# Designing a minibinder against a four helix bundle protein from Pseudanabaena

Target sequence: MSRDFITKYQELRVYQLAFEAAMSLRELEYELPEREKTLLAEPMLLAARLVFIHVAAAWHKRYAYRAFITGISEAAAQAAKAQSWIEFAVTCGYFDAEKGQEIYRQYDEIITALGRMSENASAWLVRGK

Starting minibinder: MSAEYRRQFVRVIELADELRKLDYRDDSEEAKRLRREYSEAMLWLSEQSSSFGDDYRAAIAARQ

Modelled complex:
Amino acid sequence: MSRDFITKYQELRVYQLAFEAAMSLRELEYELPEREKTLLAEPMLLAARLVFIHVAAAWHKRYAYRAFITGISEAAAQAAKAQSWIEFAVTCGYFDAEKGQEIYRQYDEIITALGRMSENASAWLVRGK
Amino acid sequence: MSAEYRRQFVRVIELADELRKLDYRDDSEEAKRLRREYSEAMLWLSEQSSSFGDDYRAAIAARQ
């Protein structure tokens, strides 16, 4: 019998944090000029969304240490990409600096949490046979 | 190791014991709250110490 106390990835706190950050960033999309849609807005929002998508996928890989670590690392990489796009948008004057910095900090917290989950992977693995 | 860390470690183990008793499909508001509290505690504890994962795994194994 499985000892999995979280029944679906939506119950993971780090998933919820990543989803909330992506929603906040989506609310800023229309501050970007139309000419930035393809090269800035789309990759920025994709990176933000791939954070919680990679968390969800990693949750389903918790039976294997390497697969879990790789998935968590991928989520962290997407969070860093989202941060880079936010920084670019703020530097271009598209985003209000305070709004951009708040979402940047949210991704910083997410990256820290993901790194700690990797360091403590044995707590997150579902079972050993 | 802080007193708060030790309290939360005990709490997450107690939450694990409560959750072990539930049907995995239990969607009651109490079940949802317990799972949320467990997930929050797991994340917070992992953020405090790089040894949490091993300590947690050992504690869970000992309670078989």

All structures and changes in binding described here were computed, not measured.

## Variant 1: M42L, L43R, F52Y, R57Q

These four changes were predicted to impair binding relative to the starting design, the first parent. Binder Leu43, in helix 2, had rested against target Arg13, Val14, Ala113, Met117 and Trp124, and a positive charge probably suited that largely nonpolar patch poorly. However, binder Met42, Phe52 and Arg57 also touched the target, and the variant had no reliable bound structure to help separate the effects.

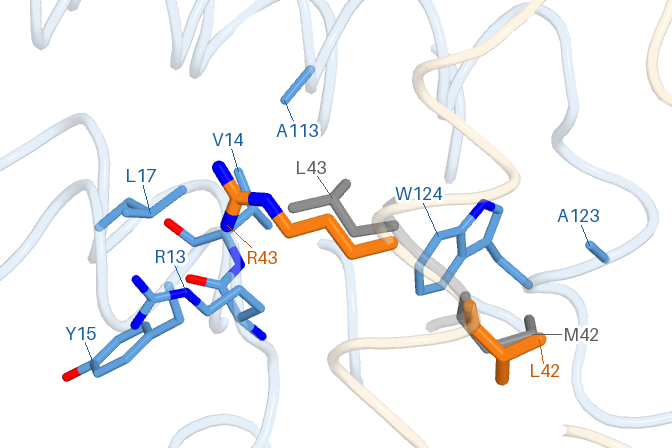
L43R and M42L overlaid on the parent's pose near target Arg13, Val14 and Trp124, with old side chains gray, new ones orange and target residues blue. Here and below, any dashes link polar atoms that lie close in one sampled model; the text follows the consensus of the predictions, so the two can differ.

## Variant 2: S46E, S50Y, F52K, R57A

The modelled interaction got weaker, and the binder's placement became uncertain. In the parent, binder Ser46 and Phe52 both lay against target Asn120 and made backbone hydrogen bonds with it. Long, charged replacements may have disturbed that close fit, though the changes at binder positions 50 and 57 could also have contributed.

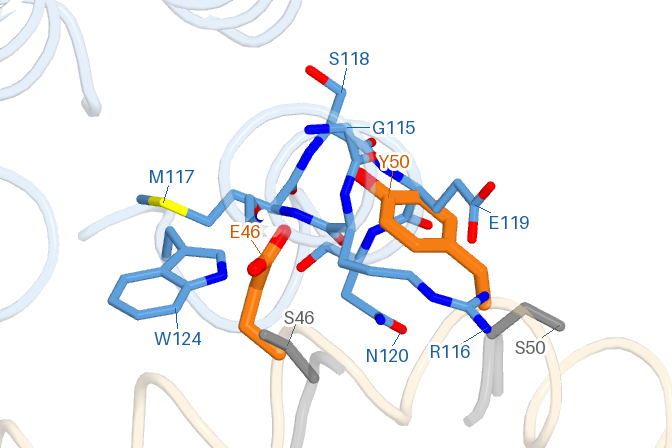
S46E and S50Y overlaid on the parent's pose near target Arg116, Glu119 and Asn120.

## Variant 3: E47K

This charge reversal in helix 2 was inferior by the score. Binder Glu47 had contacted target Ala113 and Arg116, with a backbone hydrogen bond to the latter. The lysine version could not be placed reliably, so repulsion from target Arg116 was a plausible but unconfirmed explanation.

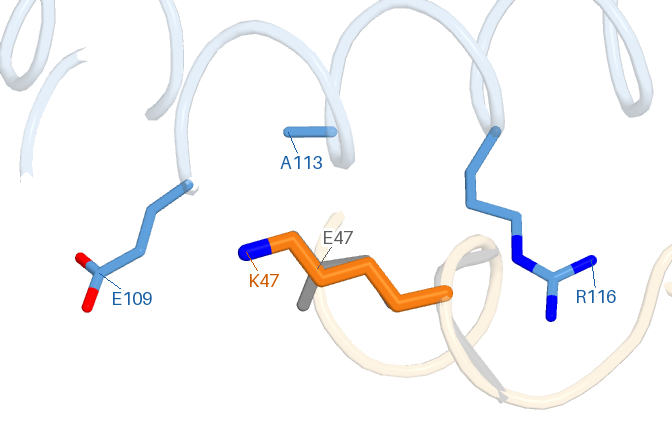
E47K overlaid on the parent's pose beside target Glu109, Ala113 and Arg116.

## Variant 4: R20K

Lysine at position 20 was predicted to impair binding and left the docking uncertain. Binder Arg20, in helix 1, had leaned on target Phe5. Since the charge was preserved, arginine's flat guanidinium group may simply have made a better partner for the aromatic ring.

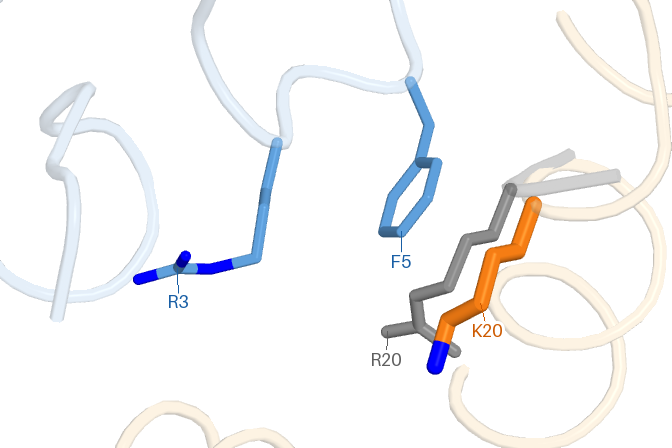
R20K with target Arg3 and Phe5.

## Variant 5: A16V, R35K, M42I, E47D

Together, these changes weakened the modelled interaction, and no dependable complex emerged. Binder Ala16 had touched target Phe5, Arg35 had met target Thr7 and Glu11, and Met42 had covered target Ala123 and Trp124. Branched replacements at binder positions 16 and 42 might have fitted poorly, while aspartate shortened the reach of position 47. No single cause could be identified.

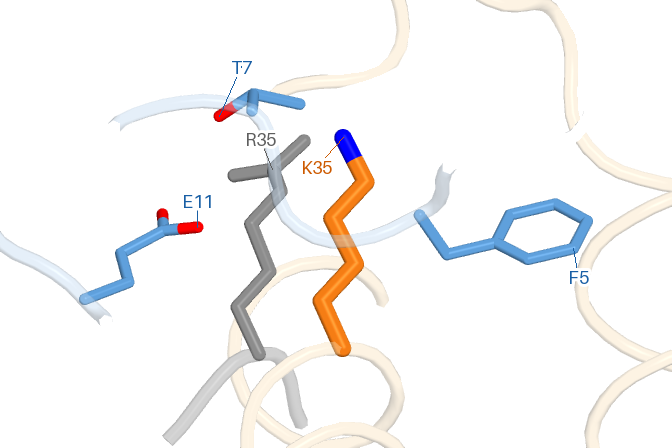
R35K beside target Phe5, Thr7 and Glu11.

## Variant 6: A16S, Y38Q, S46I, D54N

By the score, this combination was inferior to the parent. It removed the ring of binder Tyr38 from target Phe5 and Ile6, made binder Ala16 polar and added bulk next to target Asn120. It also neutralized binder Asp54, which had hydrogen bonded to target Ser122. Lost nonpolar packing and crowding were both possible, but the bound arrangement was too uncertain to tell.

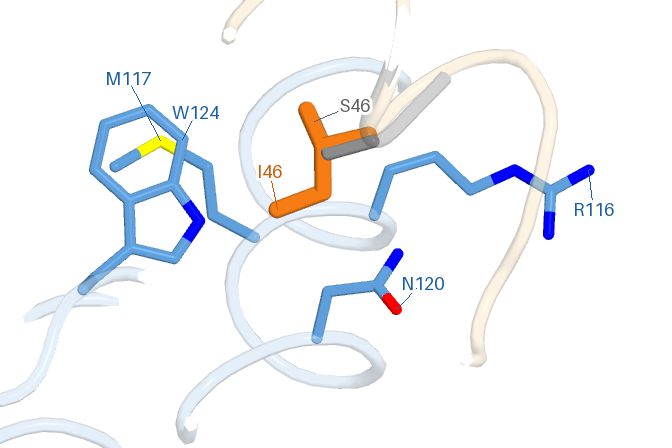
S46I overlaid on the parent's pose among target Arg116, Met117, Asn120 and Trp124.

## Variant 7: S50P

With proline here, the modelled interaction got much stronger, and this variant became the parent. Binder Ser50, in the loop between helices 2 and 3, had only grazed target Arg116, Glu119 and Asn120, and proline merely brushed the last two. Nearby, binder Ser46 gained contact with target Trp124 as Leu43 lost it, and binder Glu47 lost its backbone hydrogen bond to target Arg116.

These small shifts did not explain so large a gain. Proline restricts the backbone, so it may have held the loop in a shape that presented its neighbours well.

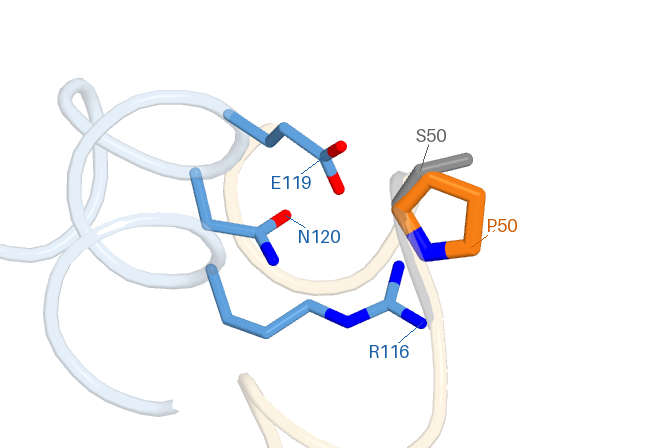
S50P near target Arg116, Glu119 and Asn120.

## Variant 8: P50E

Replacing the proline with glutamate was predicted to impair binding severely, and the complex was no longer well defined. The change removed the backbone restraint and put a negative charge near target Glu119. Either could have mattered, but given how little binder Pro50 touched, a role in loop shape seemed likely. Proline was kept.

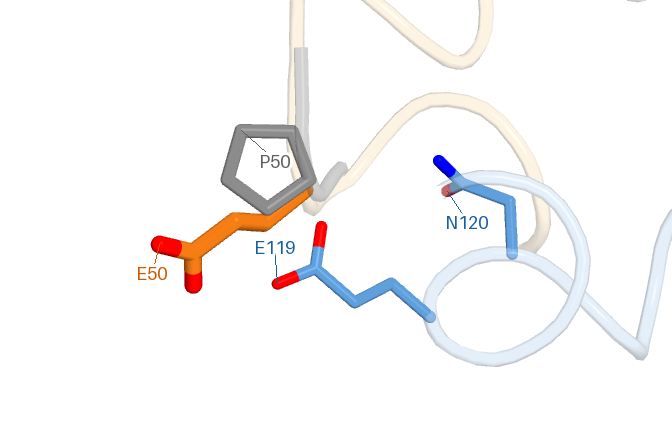
P50E near target Glu119 and Asn120.

## Variant 9: R25D, Y38F, M42H, G53A

This set was far inferior by the score and gave no trustworthy binding mode. Binder Gly53, in helix 3, had made backbone hydrogen bonds with target Asn120 and Ser122, an approach that even a methyl group might obstruct. Histidine also put a polar ring where binder Met42 had met target Ala123 and Trp124. Binder Tyr38 lost only its hydroxyl and Arg25 had no lasting contact, but neither change was tested alone.

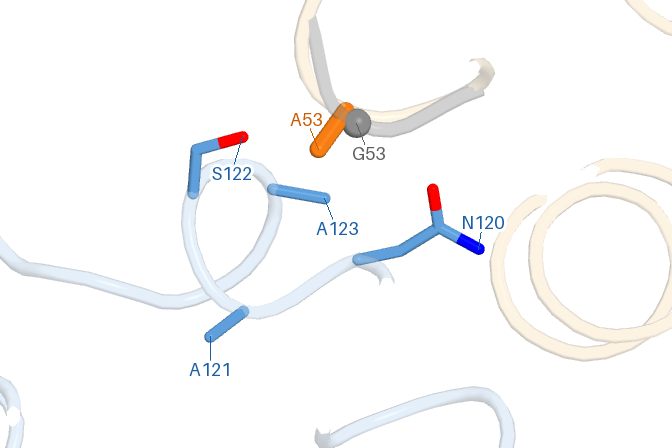
G53A overlaid on the parent's pose beside target Asn120, Ser122 and Ala123.

## Variant 10: D23G, S46Q, E47K, Y56L

The modelled interaction became much weaker, with no clear placement for the binder. E47K had already been unfavorable alone on the earlier parent. Here it came with a longer side chain where binder Ser46 had fitted against target Asn120 and Trp124, and with the loss of the binder Tyr56 ring from target Ala123. Binder Asp23 had no stable target contact, though glycine could have loosened its loop.

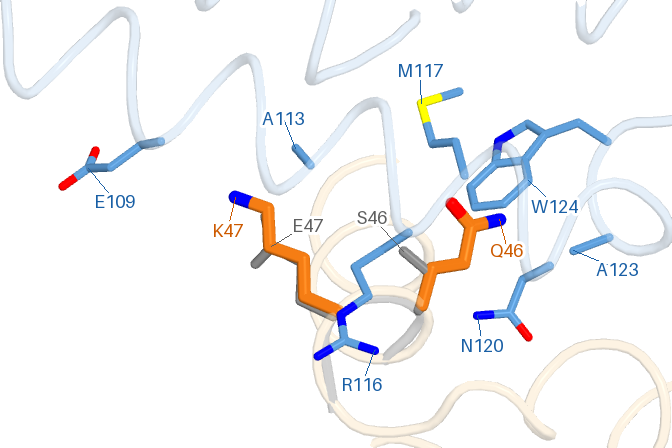
S46Q and E47K overlaid on the parent's pose near target Arg116, Asn120 and Trp124.

## Variant 11: A16M, E40D, S51Y, F52D

A large loss of predicted binding followed these changes. Aspartate could hardly reproduce the packing of binder Phe52 against target Asn120 and Ala123. Binder positions 16 and 51 also grew larger beside target Phe5 and Asn120, respectively, while binder Glu40 was shortened near target Arg13. Without a reliable complex, their contributions remained unresolved.

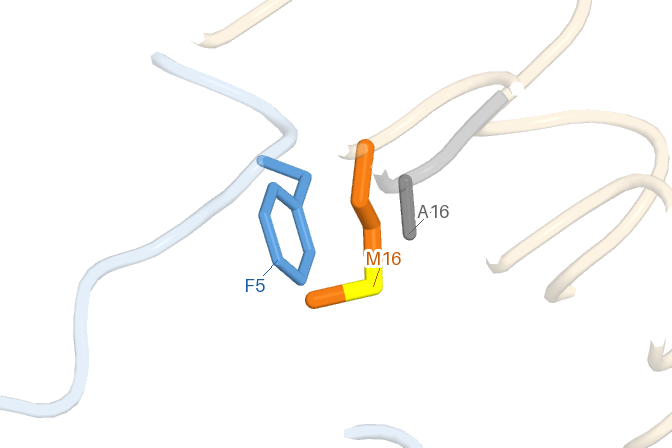
A16M overlaid on the parent's pose next to target Phe5.

## Variant 12: K32R

The score was essentially unchanged, and the parent was retained. Neither lysine nor arginine at this helix 2 position made lasting contact with the target, consistent with a neutral exchange of positive side chains.

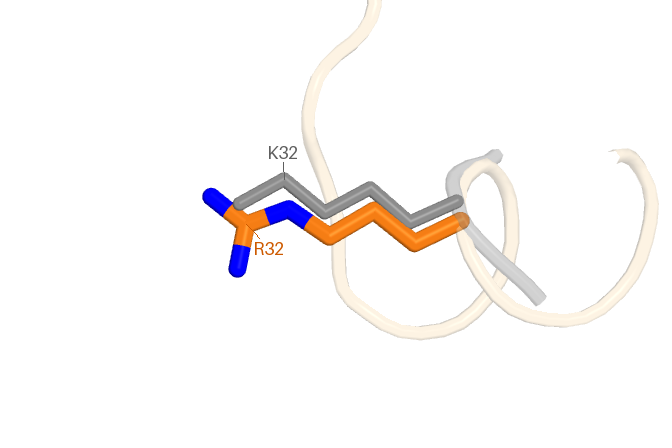
K32R, with no target residue close enough to be drawn.

## Variant 13: A41V

Predicted binding stayed about level, so this change was not adopted. Binder position 41, also in helix 2, had no persistent target contact as alanine or valine. The extra nonpolar bulk apparently found nothing on the target to engage.

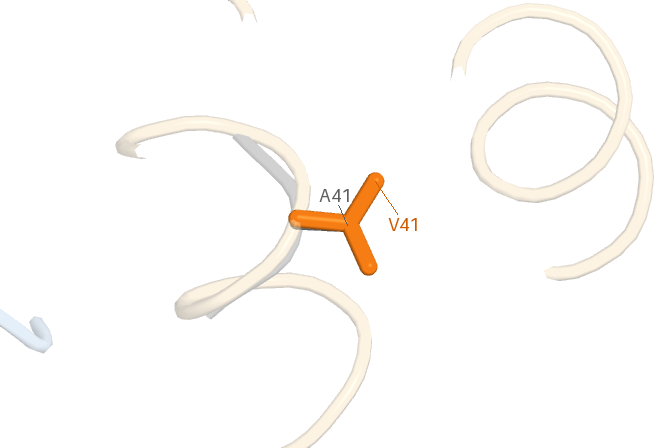
A41V, with no target residue near enough to show.

## Variant 14: Y24F, K32L, G53A, R57D

These changes were predicted to impair binding greatly, and the binder's position became ambiguous. In the parent, binder Arg57 had hydrogen bonded to the backbone of target Ser122 and lain against target Arg127. Aspartate might seem a better charge match, but it is shorter and cannot donate that bond. G53A was again a possible culprit, whereas binder Tyr24 had only skimmed the target and Lys32 had no regular contact.

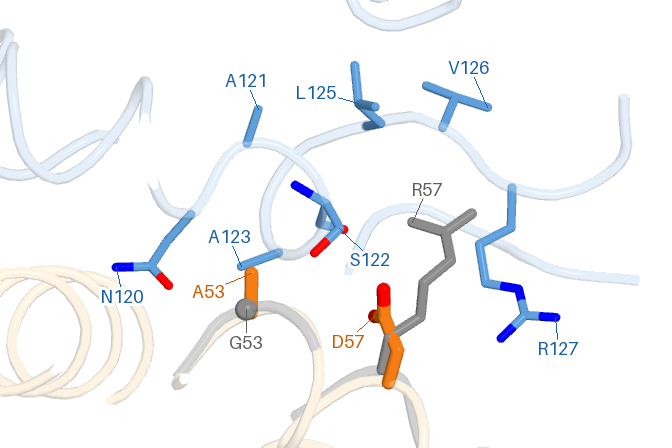
R57D and G53A overlaid on the parent's pose near target Asn120, Ser122 and Arg127.

## Variant 15: S39N, M42Y, L43D, G53A

The result was far inferior by the score, with no credible docked structure. Binder Ser39 had hydrogen bonded to the backbone of target Glu11 and Arg13, a geometry that asparagine might not match. Aspartate at binder position 43 put a charge against target Val14 and Met117, where shedding water would be costly. Added bulk at binder positions 42 and 53 further clouded the cause.

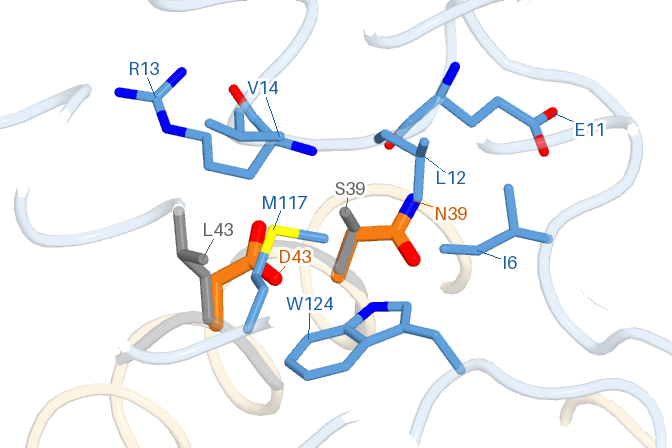
L43D and S39N overlaid on the parent's pose near target Glu11, Arg13, Val14 and Met117.

## Variant 16: R35K

On its own, this change left the modelled interaction about as strong as before and was not carried forward. Binder Arg35 had touched target Thr7 and Glu11, whereas lysine touched Ile6 and Glu11 and formed a salt bridge with the latter. Meanwhile, binder Ser39 lost its hydrogen bond to the backbone of target Arg13. The gain and loss may have cancelled.

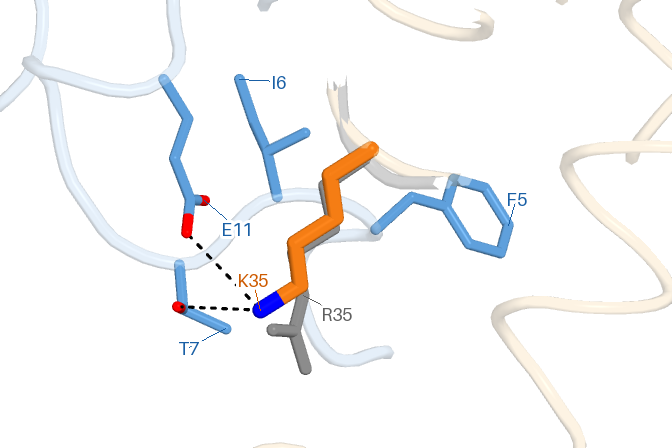
R35K with target Ile6, Thr7 and Glu11.

## Variant 17: R57H

Histidine at this helix 3 position made the modelled interaction much weaker and the docking unreliable. It should have eased the like-charge pairing of binder Arg57 with target Arg127, but probably lacked the reach to lie against that residue and bond to the backbone of target Ser122. Those contacts apparently outweighed any repulsion.

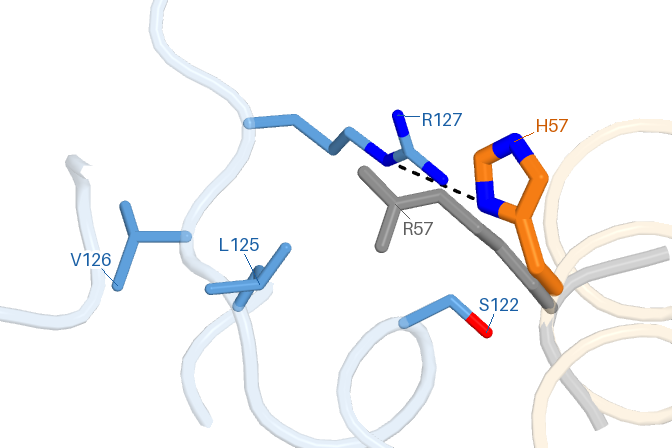
R57H near target Ser122, Leu125 and Arg127.

## Variant 18: K32R, R36A, A41V, E47V

This combination was predicted to improve binding and became the parent. Binder Val47 touched target Ala113 and, compared with glutamate, traded packing against target Arg116 for a backbone hydrogen bond with it. Binder Ser46 gained hydrogen bonds to target Asn120 and the backbone of target Arg116, while losing its packing against Asn120.

The other three positions had no sustained target contact before or after, and K32R and A41V had each been neutral alone. A compact valine may have let helix 2 settle more favorably, but E47V was never separated from R36A or from a combined effect.

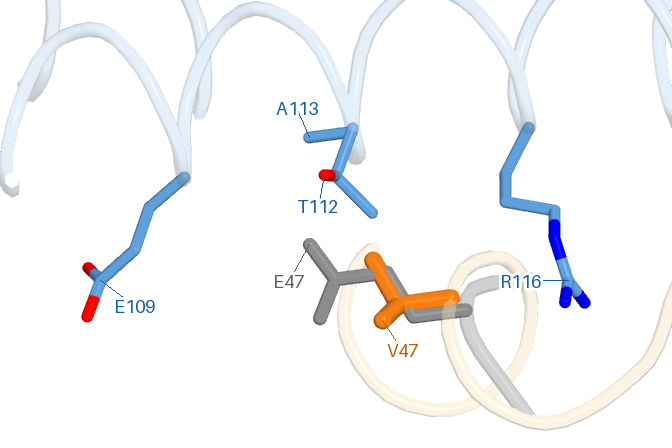
E47V beside target Thr112, Ala113 and Arg116.

## Variant 19: L43I

Exchanging leucine for its isomer was far inferior by the score and left no well-defined complex. Binder Leu43 had fitted among target Arg13, Val14, Ala113 and Met117. Isoleucine is similarly hydrophobic but branches closer to the backbone, suggesting that shape, or leucine's greater preference for helices, mattered here.

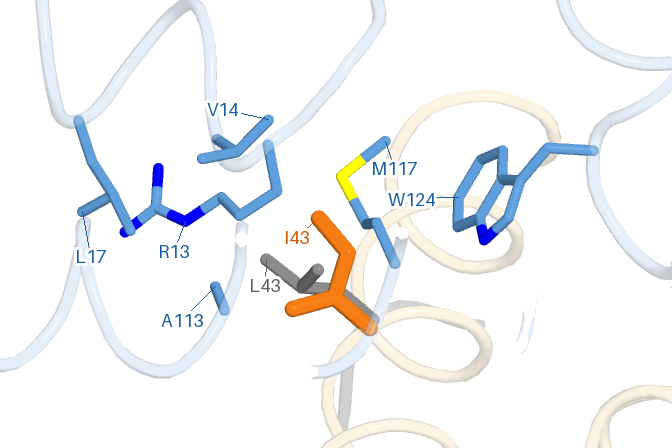
L43I among target Arg13, Val14, Ala113 and Met117.

## The final design

Variant 18 was the best overall, carrying K32R, R36A, A41V, E47V and S50P. It was far superior to the start by the score, and its interface was predicted with confidence.

Final sequence: MSAEYRRQFVRVIELADELRKLDYRDDSEEARRLRAEYSEVMLWLSVQSPSFGDDYRAAIAARQ

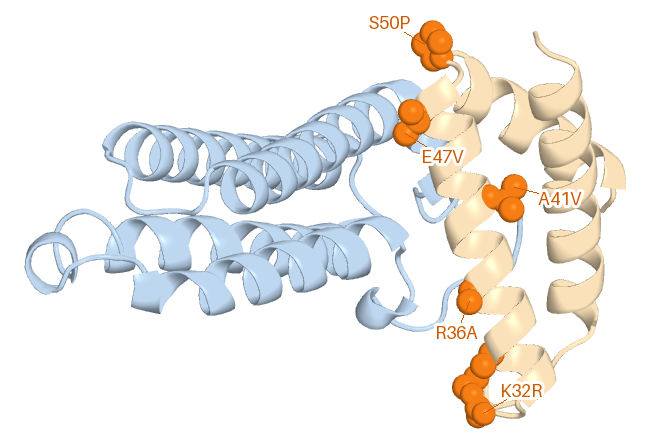
The whole final complex, with the target pale blue, the binder pale orange and side chains that differ from the start as orange spheres.

## What this target wants from a binder

The predictions favor a nonpolar centre on helix 2, with binder Leu43 against target Val14, Ala113 and Met117, and binder Met42 against target Ala123 and Trp124. Even isoleucine was a poor substitute at position 43. Binder Ala16, Leu19, Arg20 and Tyr38 surrounded target Phe5, and arginine was preferred to lysine at position 20.

Small residues appear to suit the close hydrogen bonds: binder Ser39 at target Glu11 and Arg13, Ser46 at target Arg116 and Asn120, and Gly53 at target Asn120 and Ser122. Binder Phe52 and Tyr56 supplied aromatic packing at target Ala123. The evidence for these preferences was less direct, since those positions changed only in combinations.

The clearest predicted gain came from proline at binder position 50, probably through loop shape. The models also favor a long hydrogen bond donor, arginine, at position 57 despite the nearby target Arg127. They accommodate valine at position 47 and either arginine or lysine at position 35. They argue against lysine at 47, glutamate at 50 and histidine at 57 and, more tentatively, against charge at 43 or 52 and added bulk at 39, 46 or 53.